# Side-chain substitutions in a minibinder against the NBR1 PB1 domain

The target was the PB1 domain of Next to BRCA1 gene 1 protein (NBR1), an autophagy receptor, from Rattus norvegicus.

Target sequence: QVTLNVTFKNETQSFLVSDPENTTWADVEAMVKVSFDLNTIQIKYLDEENEEISINSQGEYEEALKMANIKQGNQLQMQVHEG

Starting design, a 94-residue minibinder: QLALEVRFDDPDDPRAIRRYLRLAERALDRGPEGRGEAAQIWFNVFEAVRDAPEGADTFIRTLRRLPKDPRNRAEAERYAEILEAVIRERRAAQ

Here is the predicted structure of the unmutated complex.
């Protein structure tokens, strides 16, 4: 399983993803929109050096999950920007 | 008790779906600070039902109809549309 720690402005919501192998980027993006009541969003994650990397596709999301598994204890820090 | 609220695994049980969505509605009734809890409940139910043909439809229908407050119903309709679109995408990909 993986924990997505999603921050919009100064609010952080943590989501426990029980079935990460069956959870798509589309699922995550939809849940972020619903959770923060947003329409158009850009999502970035923080890598092991605390640099922001954009997620714009399923493949990029899978790379983020791989990094979280190997280097961050199945935790992913995500930043949400409107627009 | 937190672990029990995080996990939902009854995708074929409409009464369980309704019960969990009522918990989300009660969280929203506490005001903005309850929104995070409601979002987690929505995600837990969605994760369990998204690939179940009947359970997914029940989830969306219940989400639209459960709230009694007109403002909550309008939000739920918007969220139902977003989640229904993702469910349709998943079905098309299968």
């Amino acid at each position: 399983q993986v924990t997505l720690n999603v921050t919009f402005k100064n609010e952080t919501q943590s989501f426990l993803v029980s079935d990460p192998e069956n959870t798509t980027w589309a699922d995550v993006e939809a849940m972020v929109k619903v959770s923060f009541d947003l329409n158009t969003i850009q999502i970035k994650y923080l890598d092991e050096e605390n640099e922001e990397i954009s997620i714009n596709s399923q493949g990029e999301y899978e790379e983020a999950l791989k990094m979280a598994n190997i280097k961050q204890g199945n935790q992913l820090q995500m930043q949400v920007h409107e627009g | 008790q937190l672990a029990l609220e995080v996990r939902f695994d009854d995708p074929d049980d409409p009464r369980a779906i309704r019960r969990y969505l009522r918990l989300a509605e009660r969280a929203l009734d506490r005001g903005p600070e309850g929104r995070g809890e409601a979002a987690q409940i929505w995600f837990n139910v969605f994760e369990a039902v998204r690939d179940a043909p009947e359970g997914a439809d029940t989830f969306i229908r219940t989400l639209r109809r459960l709230p009694k407050d007109p403002r909550n119903r309008a939000e739920a309709e918007r969220y139902a549309e977003i989640l229904e679109a993702v469910i349709r995408e998943r079905r098309a990909a299968q």

The site centred on a target helix bearing Asp27, Ala30, Met31, Val34 and Ser35. It was bordered by a strand containing Phe15 and by loops containing Asn22 and Asp37, and the binder met it mainly through helices 2 and 4. All structures and effects on binding described here were computed, and none was measured. Each variant was made from the running best, initially the starting design, and compared with it.

## E75K and R78F

On binder helix 4, Glu75 lay near the like-charged target Asp37, while Arg78 formed a salt bridge with that aspartate and hydrogen bonds with target Asn39 and the Leu38 backbone. Together, E75K and R78F did not appreciably alter predicted affinity, and they were not retained. Lys75 took over the salt bridge, and Phe78 rested against the same three loop residues. A gain at one position may have offset a loss at the other.

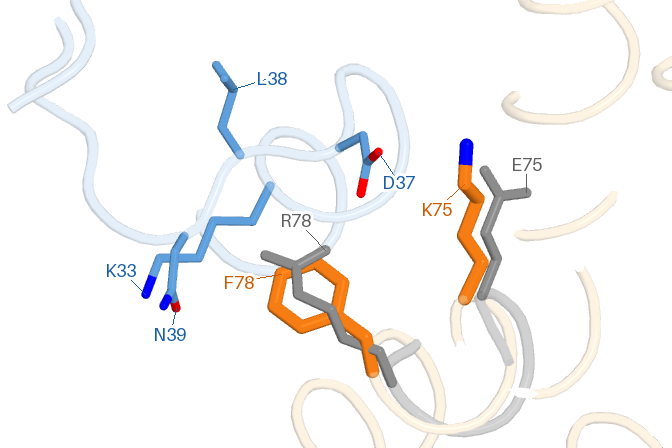
R78F and E75K, with old side chains in gray, new ones in orange, and target Lys33, Asp37, Leu38 and Asn39 in blue. Only one of the repeated predictions is pictured each time, with dashes for its possible hydrogen bonds; the text counts only contacts that most of the models share.

## R35D

Arg35, on binder helix 2, hydrogen-bonded to the backbone of target Val34 and Ser35. Following R35D, the binder was predicted to bind far more weakly, and it could not be placed reliably on the target. Aspartate cannot donate hydrogen bonds to the carbonyls at a helix end, and nearby target Asp37 may have repelled it.

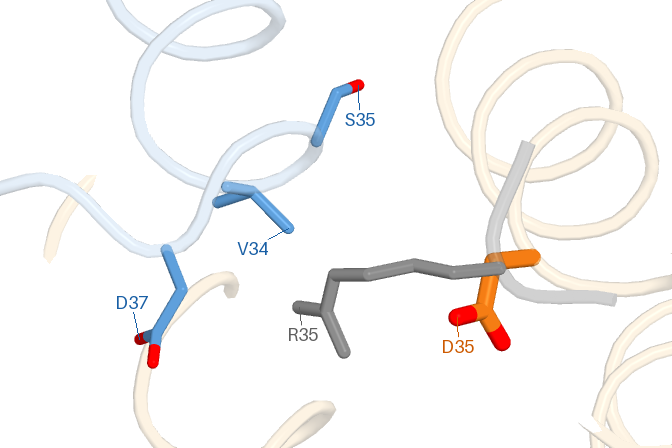
R35D beside target Val34, Ser35 and Asp37.

## E37S and I82L

Binder Glu37, on helix 2, had no consistent partner on the target, whereas Ile82, on helix 4, lay against target Ala30 and Val34. With E37S and I82L present, the modelled hold loosened greatly. Leu82 met target Lys33 instead, and Ser37 remained unengaged. Leucine's different branching may have spoiled a close hydrophobic fit, although the substitutions were not tested separately.

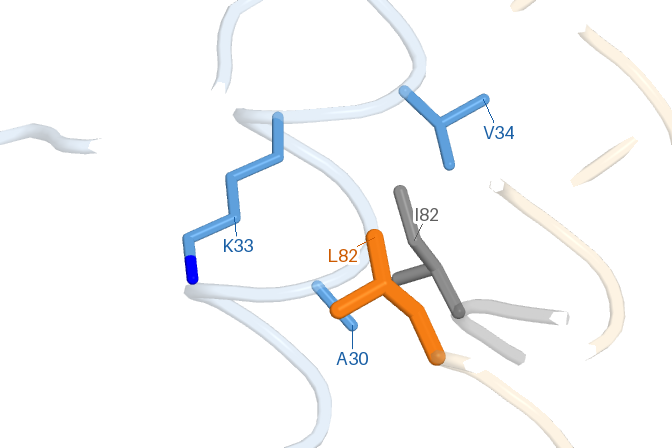
I82L with target Ala30, Lys33 and Val34.

## R35M

R35M put an uncharged side chain in place of the binder arginine that bonded to the backbone of target Val34 and Ser35. On this prediction, it would make binding much weaker. Met35 only grazed target Ser35, and binder Val86 and Arg90 lost packing against target Ala26 and Asp27, respectively. Taken with R35D, this suggested that the position needed hydrogen-bond donors or positive charge, and that length alone was insufficient.

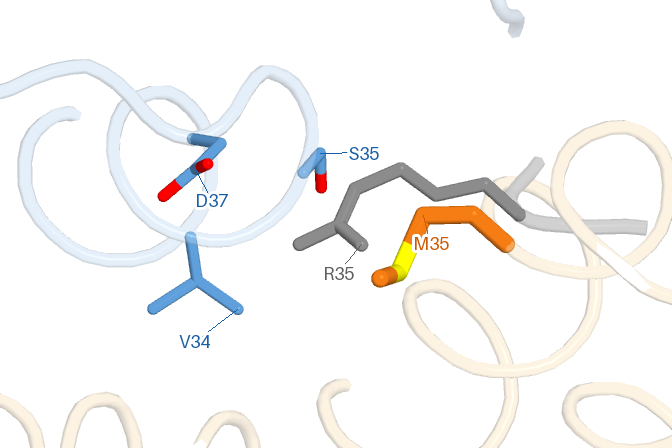
R35M near target Val34, Ser35 and Asp37.

## E37K

E37K reversed the charge of binder Glu37, which made no lasting target contact. Placed in the running best, it left predicted binding about where it was and was not kept. Lys37 likewise found no partner. Binder Arg78 lost its hydrogen bonds to target Leu38 and Asn39, which implied that they contributed little.

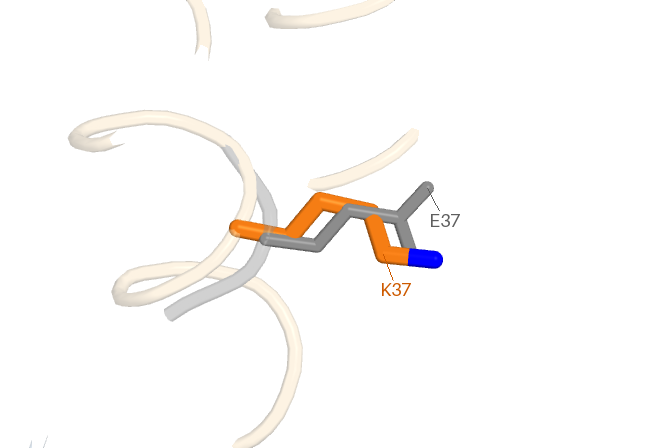
E37K, with no target residue near enough to be shown.

## E75R

E75R replaced the binder glutamate that lay close to target Asp37. The predicted affinity of this variant came out ahead, and it became the running best. Arg75 formed no persistent contact, and binder Arg78 again lost its hydrogen bonds to the target loop, so relief of charge repulsion was the likely benefit. The same benefit from E75K could earlier have been cancelled by R78F.

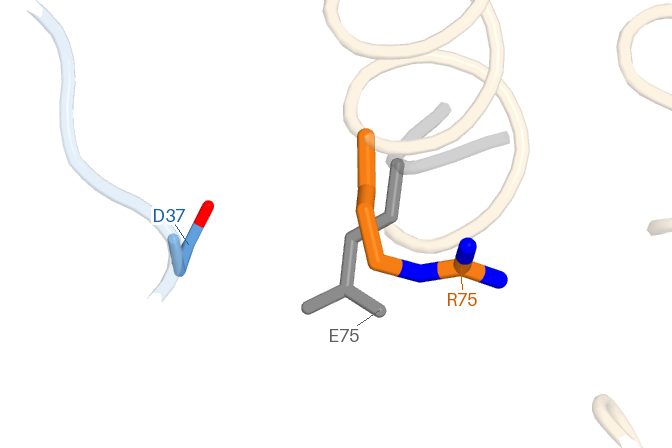
E75R and target Asp37.

## A76L and Y79F

On binder helix 4, Ala76 had no regular target contact, while Tyr79 touched target Val34 and Asp37 and hydrogen-bonded to the latter. The A76L and Y79F pair sharply decreased predicted affinity, and no dependable binding arrangement emerged. Either the missing hydroxyl or crowding by the larger leucine could have been responsible.

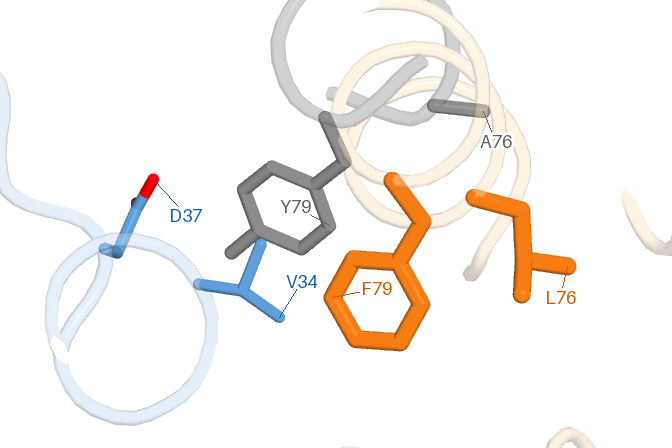
Y79F and A76L with target Val34 and Asp37.

## V86L and R90P

Further along binder helix 4, Val86 contacted target Ala26 and Asp27, and Arg90 made hydrogen bonds to target Asn22 and a salt bridge with Asp27. Following V86L and R90P, the binder was expected to bind about as strongly as before, and neither was kept. Leu86 still reached target Ala26, but Pro90 made none of the arginine's contacts. The binder shifted, bringing its Gln40 against target Phe15 and Leu16, which may have compensated.

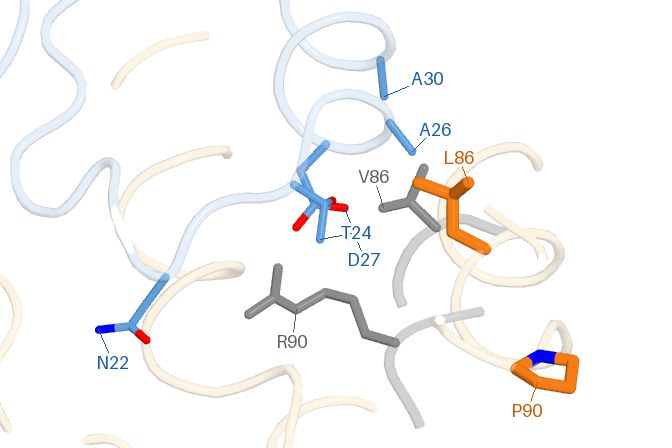
V86L and R90P near target Asn22, Ala26 and Asp27.

## E47L and L83Y

Glu47, on binder helix 2, hydrogen-bonded to the backbone of target Ser18 and Asp19, while Leu83, on helix 4, touched target Val34. With E47L and L83Y present, the predicted hold tightened, and both joined E75R in the running best. Leu47 lay against target Asp27, Tyr83 spanned target Ala30, Met31 and Val34, and binder Gln40 gained a hydrogen bond to the target Leu16 backbone. Wider coverage of the helix and removal of an acid near target aspartates could both have helped.

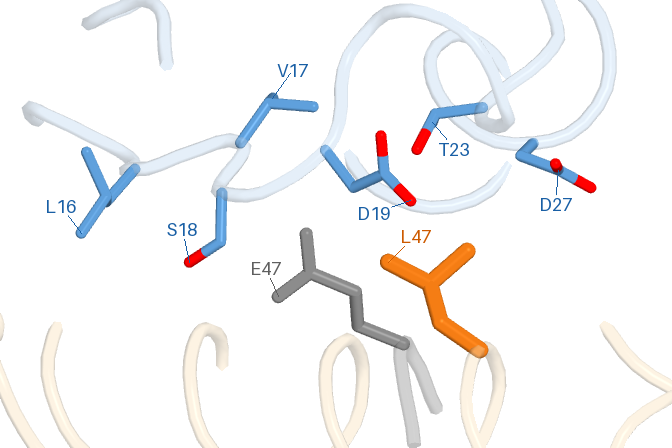
E47L among target Ser18, Asp19, Thr23 and Asp27.

## F46D and R78Y

Binder Phe46, on helix 2, rested against target Asp27, and binder Arg78 paired with target Asp37. F46D and R78Y were predicted to make binding far weaker. Asp46 set a negative charge beside target Asp27, while Tyr78 exchanged the salt bridge for hydrogen bonds to target Asn39 and the Leu38 backbone. Both plausibly worsened the charge match with this acidic surface.

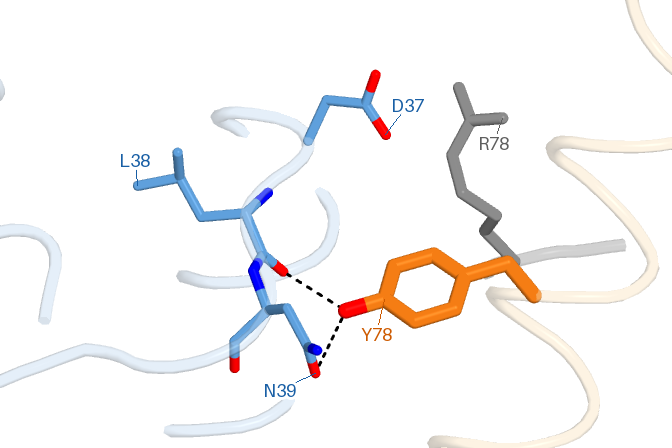
R78Y beside target Asp37, Leu38 and Asn39.

## A39T

Ala39, on binder helix 2, contacted target Phe15 and Ser35. A39T, placed in the running best, left modelled binding essentially unchanged and was not adopted. Threonine kept the same partners, suggesting room for a slightly larger side chain but no reward for it.

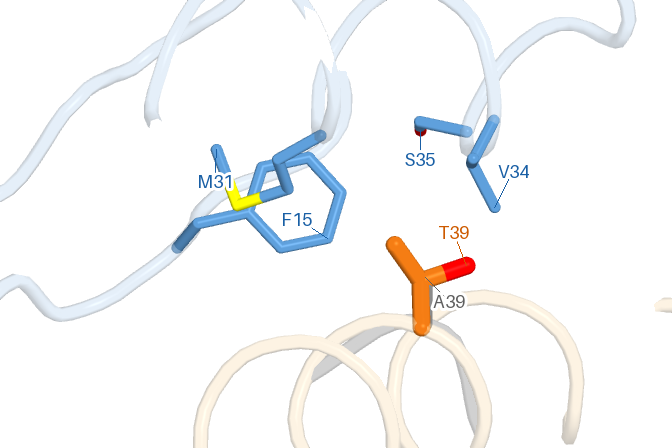
A39T with target Phe15, Met31, Val34 and Ser35.

## F43Y

F43Y added a hydroxyl to binder Phe43, whose ring projected from helix 2 onto target Asp27 and Met31. The variant's computed affinity came out far behind the running best. Tyr43 touched the same residues, so the contacts did not explain the loss. Burial of a hydroxyl without a hydrogen-bond partner was one possibility.

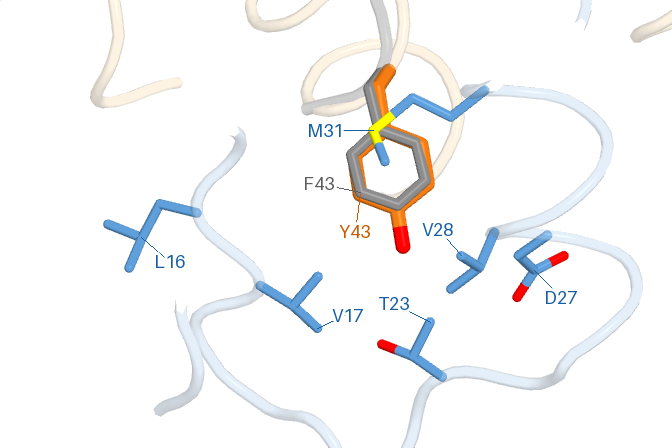
F43Y among target Val17, Asp27, Val28 and Met31.

## Y79T

Binder Tyr79 now lay against target Val34 and Asp37 without its earlier hydrogen bond. Y79T did not noticeably alter predicted affinity and was not carried forward. Thr79 kept the Val34 contact, while binder Arg75 gained a hydrogen bond to the target Ser35 backbone. The ring thus appeared dispensable here, perhaps because neighbouring residues compensated.

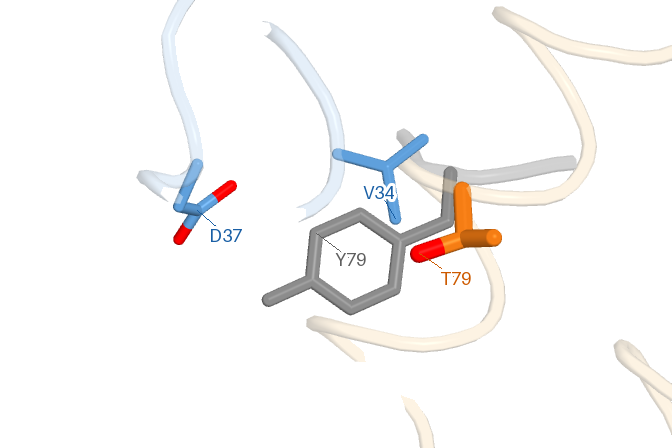
Y79T near target Val34 and Asp37.

## Y83V

Binder Tyr83 covered target Ala30, Met31 and Val34. Following Y83V, the binder was predicted to bind more weakly. Val83 scarcely reached Ala30, and binder Ile82 and Tyr79 lost contact with target Val34 and Asp37, respectively. Valine was probably too short to cover this face of the helix.

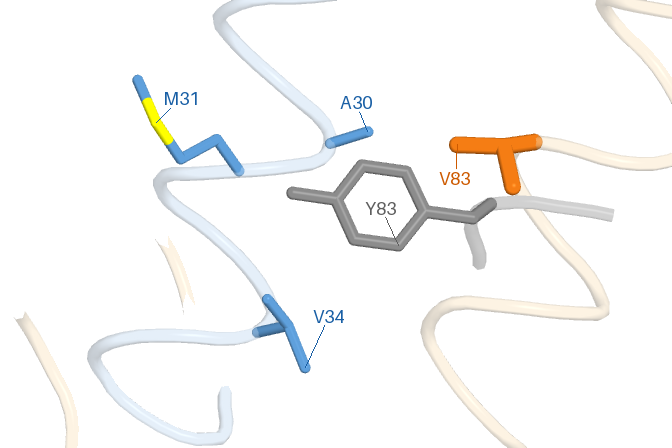
Y83V facing target Ala30, Met31 and Val34.

## Q1V and Y83V

This variant again replaced the tyrosine over the target helix, along with the binder's N-terminal Gln1, which brushed target Thr3 and Ser14. With Q1V and Y83V present, the computed hold loosened. Val1 settled against target Ser14, but Val83 again only skimmed target Ala30. The added peripheral contact apparently could not replace the central packing.

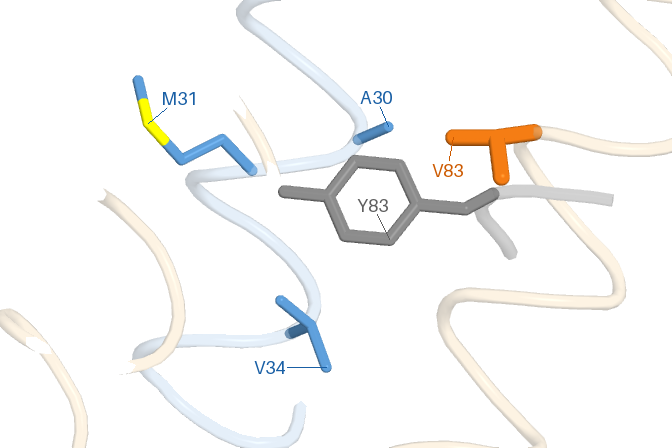
Y83V in the double variant, with target Ala30, Met31 and Val34.

## G36N

Gly36, on binder helix 2, made only marginal contact with target Gln13 and Phe15. On this prediction, G36N would make binding little different, and it was not retained. Asn36 met Gln13 and hydrogen-bonded to the target Ser14 backbone, a bond that may merely have replaced one with water.

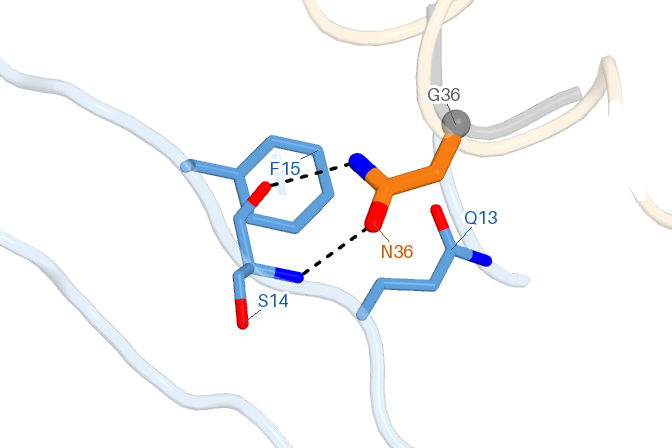
G36N alongside target Gln13, Ser14 and Phe15.

## L2S

Leu2, in the binder's N-terminal loop, had no stable target contact. L2S left predicted binding about where it was, and the running best stood. Serine was equally unengaged, consistent with a position that contributed little to the interface.

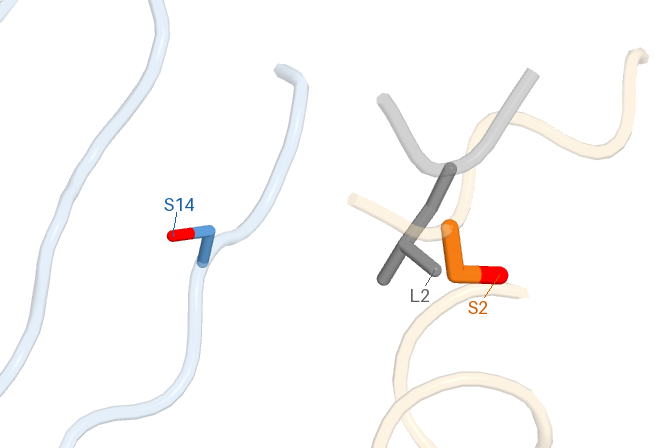
L2S and target Ser14.

## L47F and V86K

Binder Leu47 lay against target Asp27, while binder Val86 now only brushed target Ala26, Asp27 and Ala30. The predicted affinity of the L47F and V86K variant came out far behind. Phe47 reached target Asp19, Asn22 and Thr23, and Lys86 formed a salt bridge with target Asp27. However, binder Phe46, Tyr79 and Ile82 each lost packing, suggesting that one or both larger side chains disturbed the wider fit.

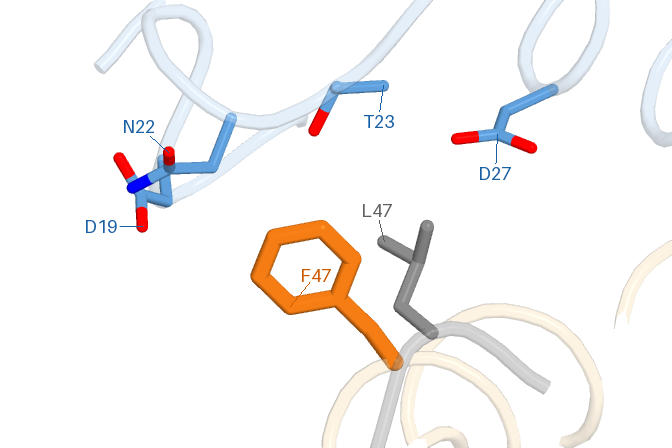
L47F with target Asp19, Asn22, Thr23 and Asp27.

## A39Y and F46H

Binder Ala39 touched target Phe15 and Ser35, and binder Phe46 touched target Asp27. Together, A39Y and F46H decreased predicted affinity. Tyr39 contacted target Val34 and Ser35 but not Phe15, while His46 stayed against Asp27 and added a hydrogen bond. Tyrosine may have been too bulky, or histidine too polar, but their effects could not be separated.

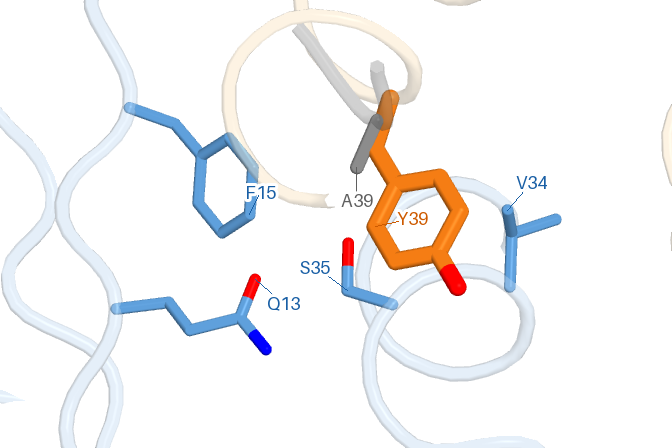
A39Y among target Gln13, Phe15, Val34 and Ser35.

## The final design and the preferences of the site

The best design overall carried E47L, E75R and L83Y, and its predicted binding was far better than that of the starting design.

Final sequence: QLALEVRFDDPDDPRAIRRYLRLAERALDRGPEGRGEAAQIWFNVFLAVRDAPEGADTFIRTLRRLPKDPRNRARAERYAEIYEAVIRERRAAQ

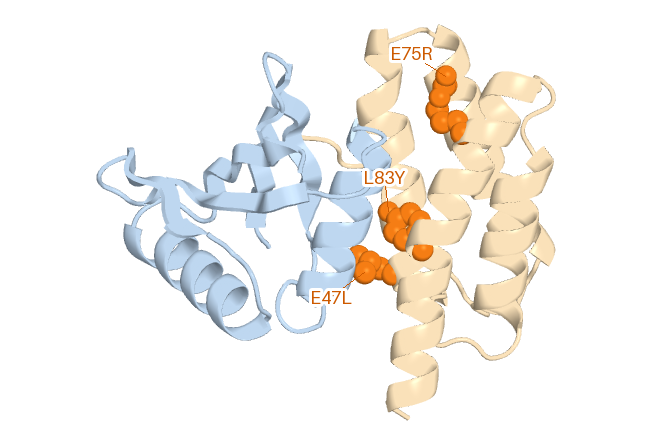
The final complex, with the target in pale blue, the binder in pale orange, and side chains differing from the start as orange spheres.

In this confidently modelled complex, binder Trp42, Phe43, Phe46, Leu47, Tyr79, Ile82 and Tyr83 covered the target helix from Asp27 to Val34. Binder Ala39 and Gln40 engaged the adjacent strand, while Arg50 and Arg78 formed salt bridges with target Asp27 and Asp37, respectively.

The predictions favored a hydrophobic centre flanked by positive charge. Single substitutions supported phenylalanine at binder position 43, a large side chain such as tyrosine at 83, and arginine rather than glutamate at 75. They also supported arginine at 35, although it was tested only in the starting design and was not among the main final contacts. Paired substitutions pointed less firmly to a small residue at 39, phenylalanine at 46, leucine at 47 and isoleucine at 82. Binder positions 2, 36, 37 and 79 each tolerated a single change.

The predictions disfavored acidic side chains near target Asp27 or Asp37, a hydroxyl on the binder's ring at 43, and a short side chain at 83. New hydrogen bonds or salt bridges brought no predicted benefit in variants that gave up packing on the target helix.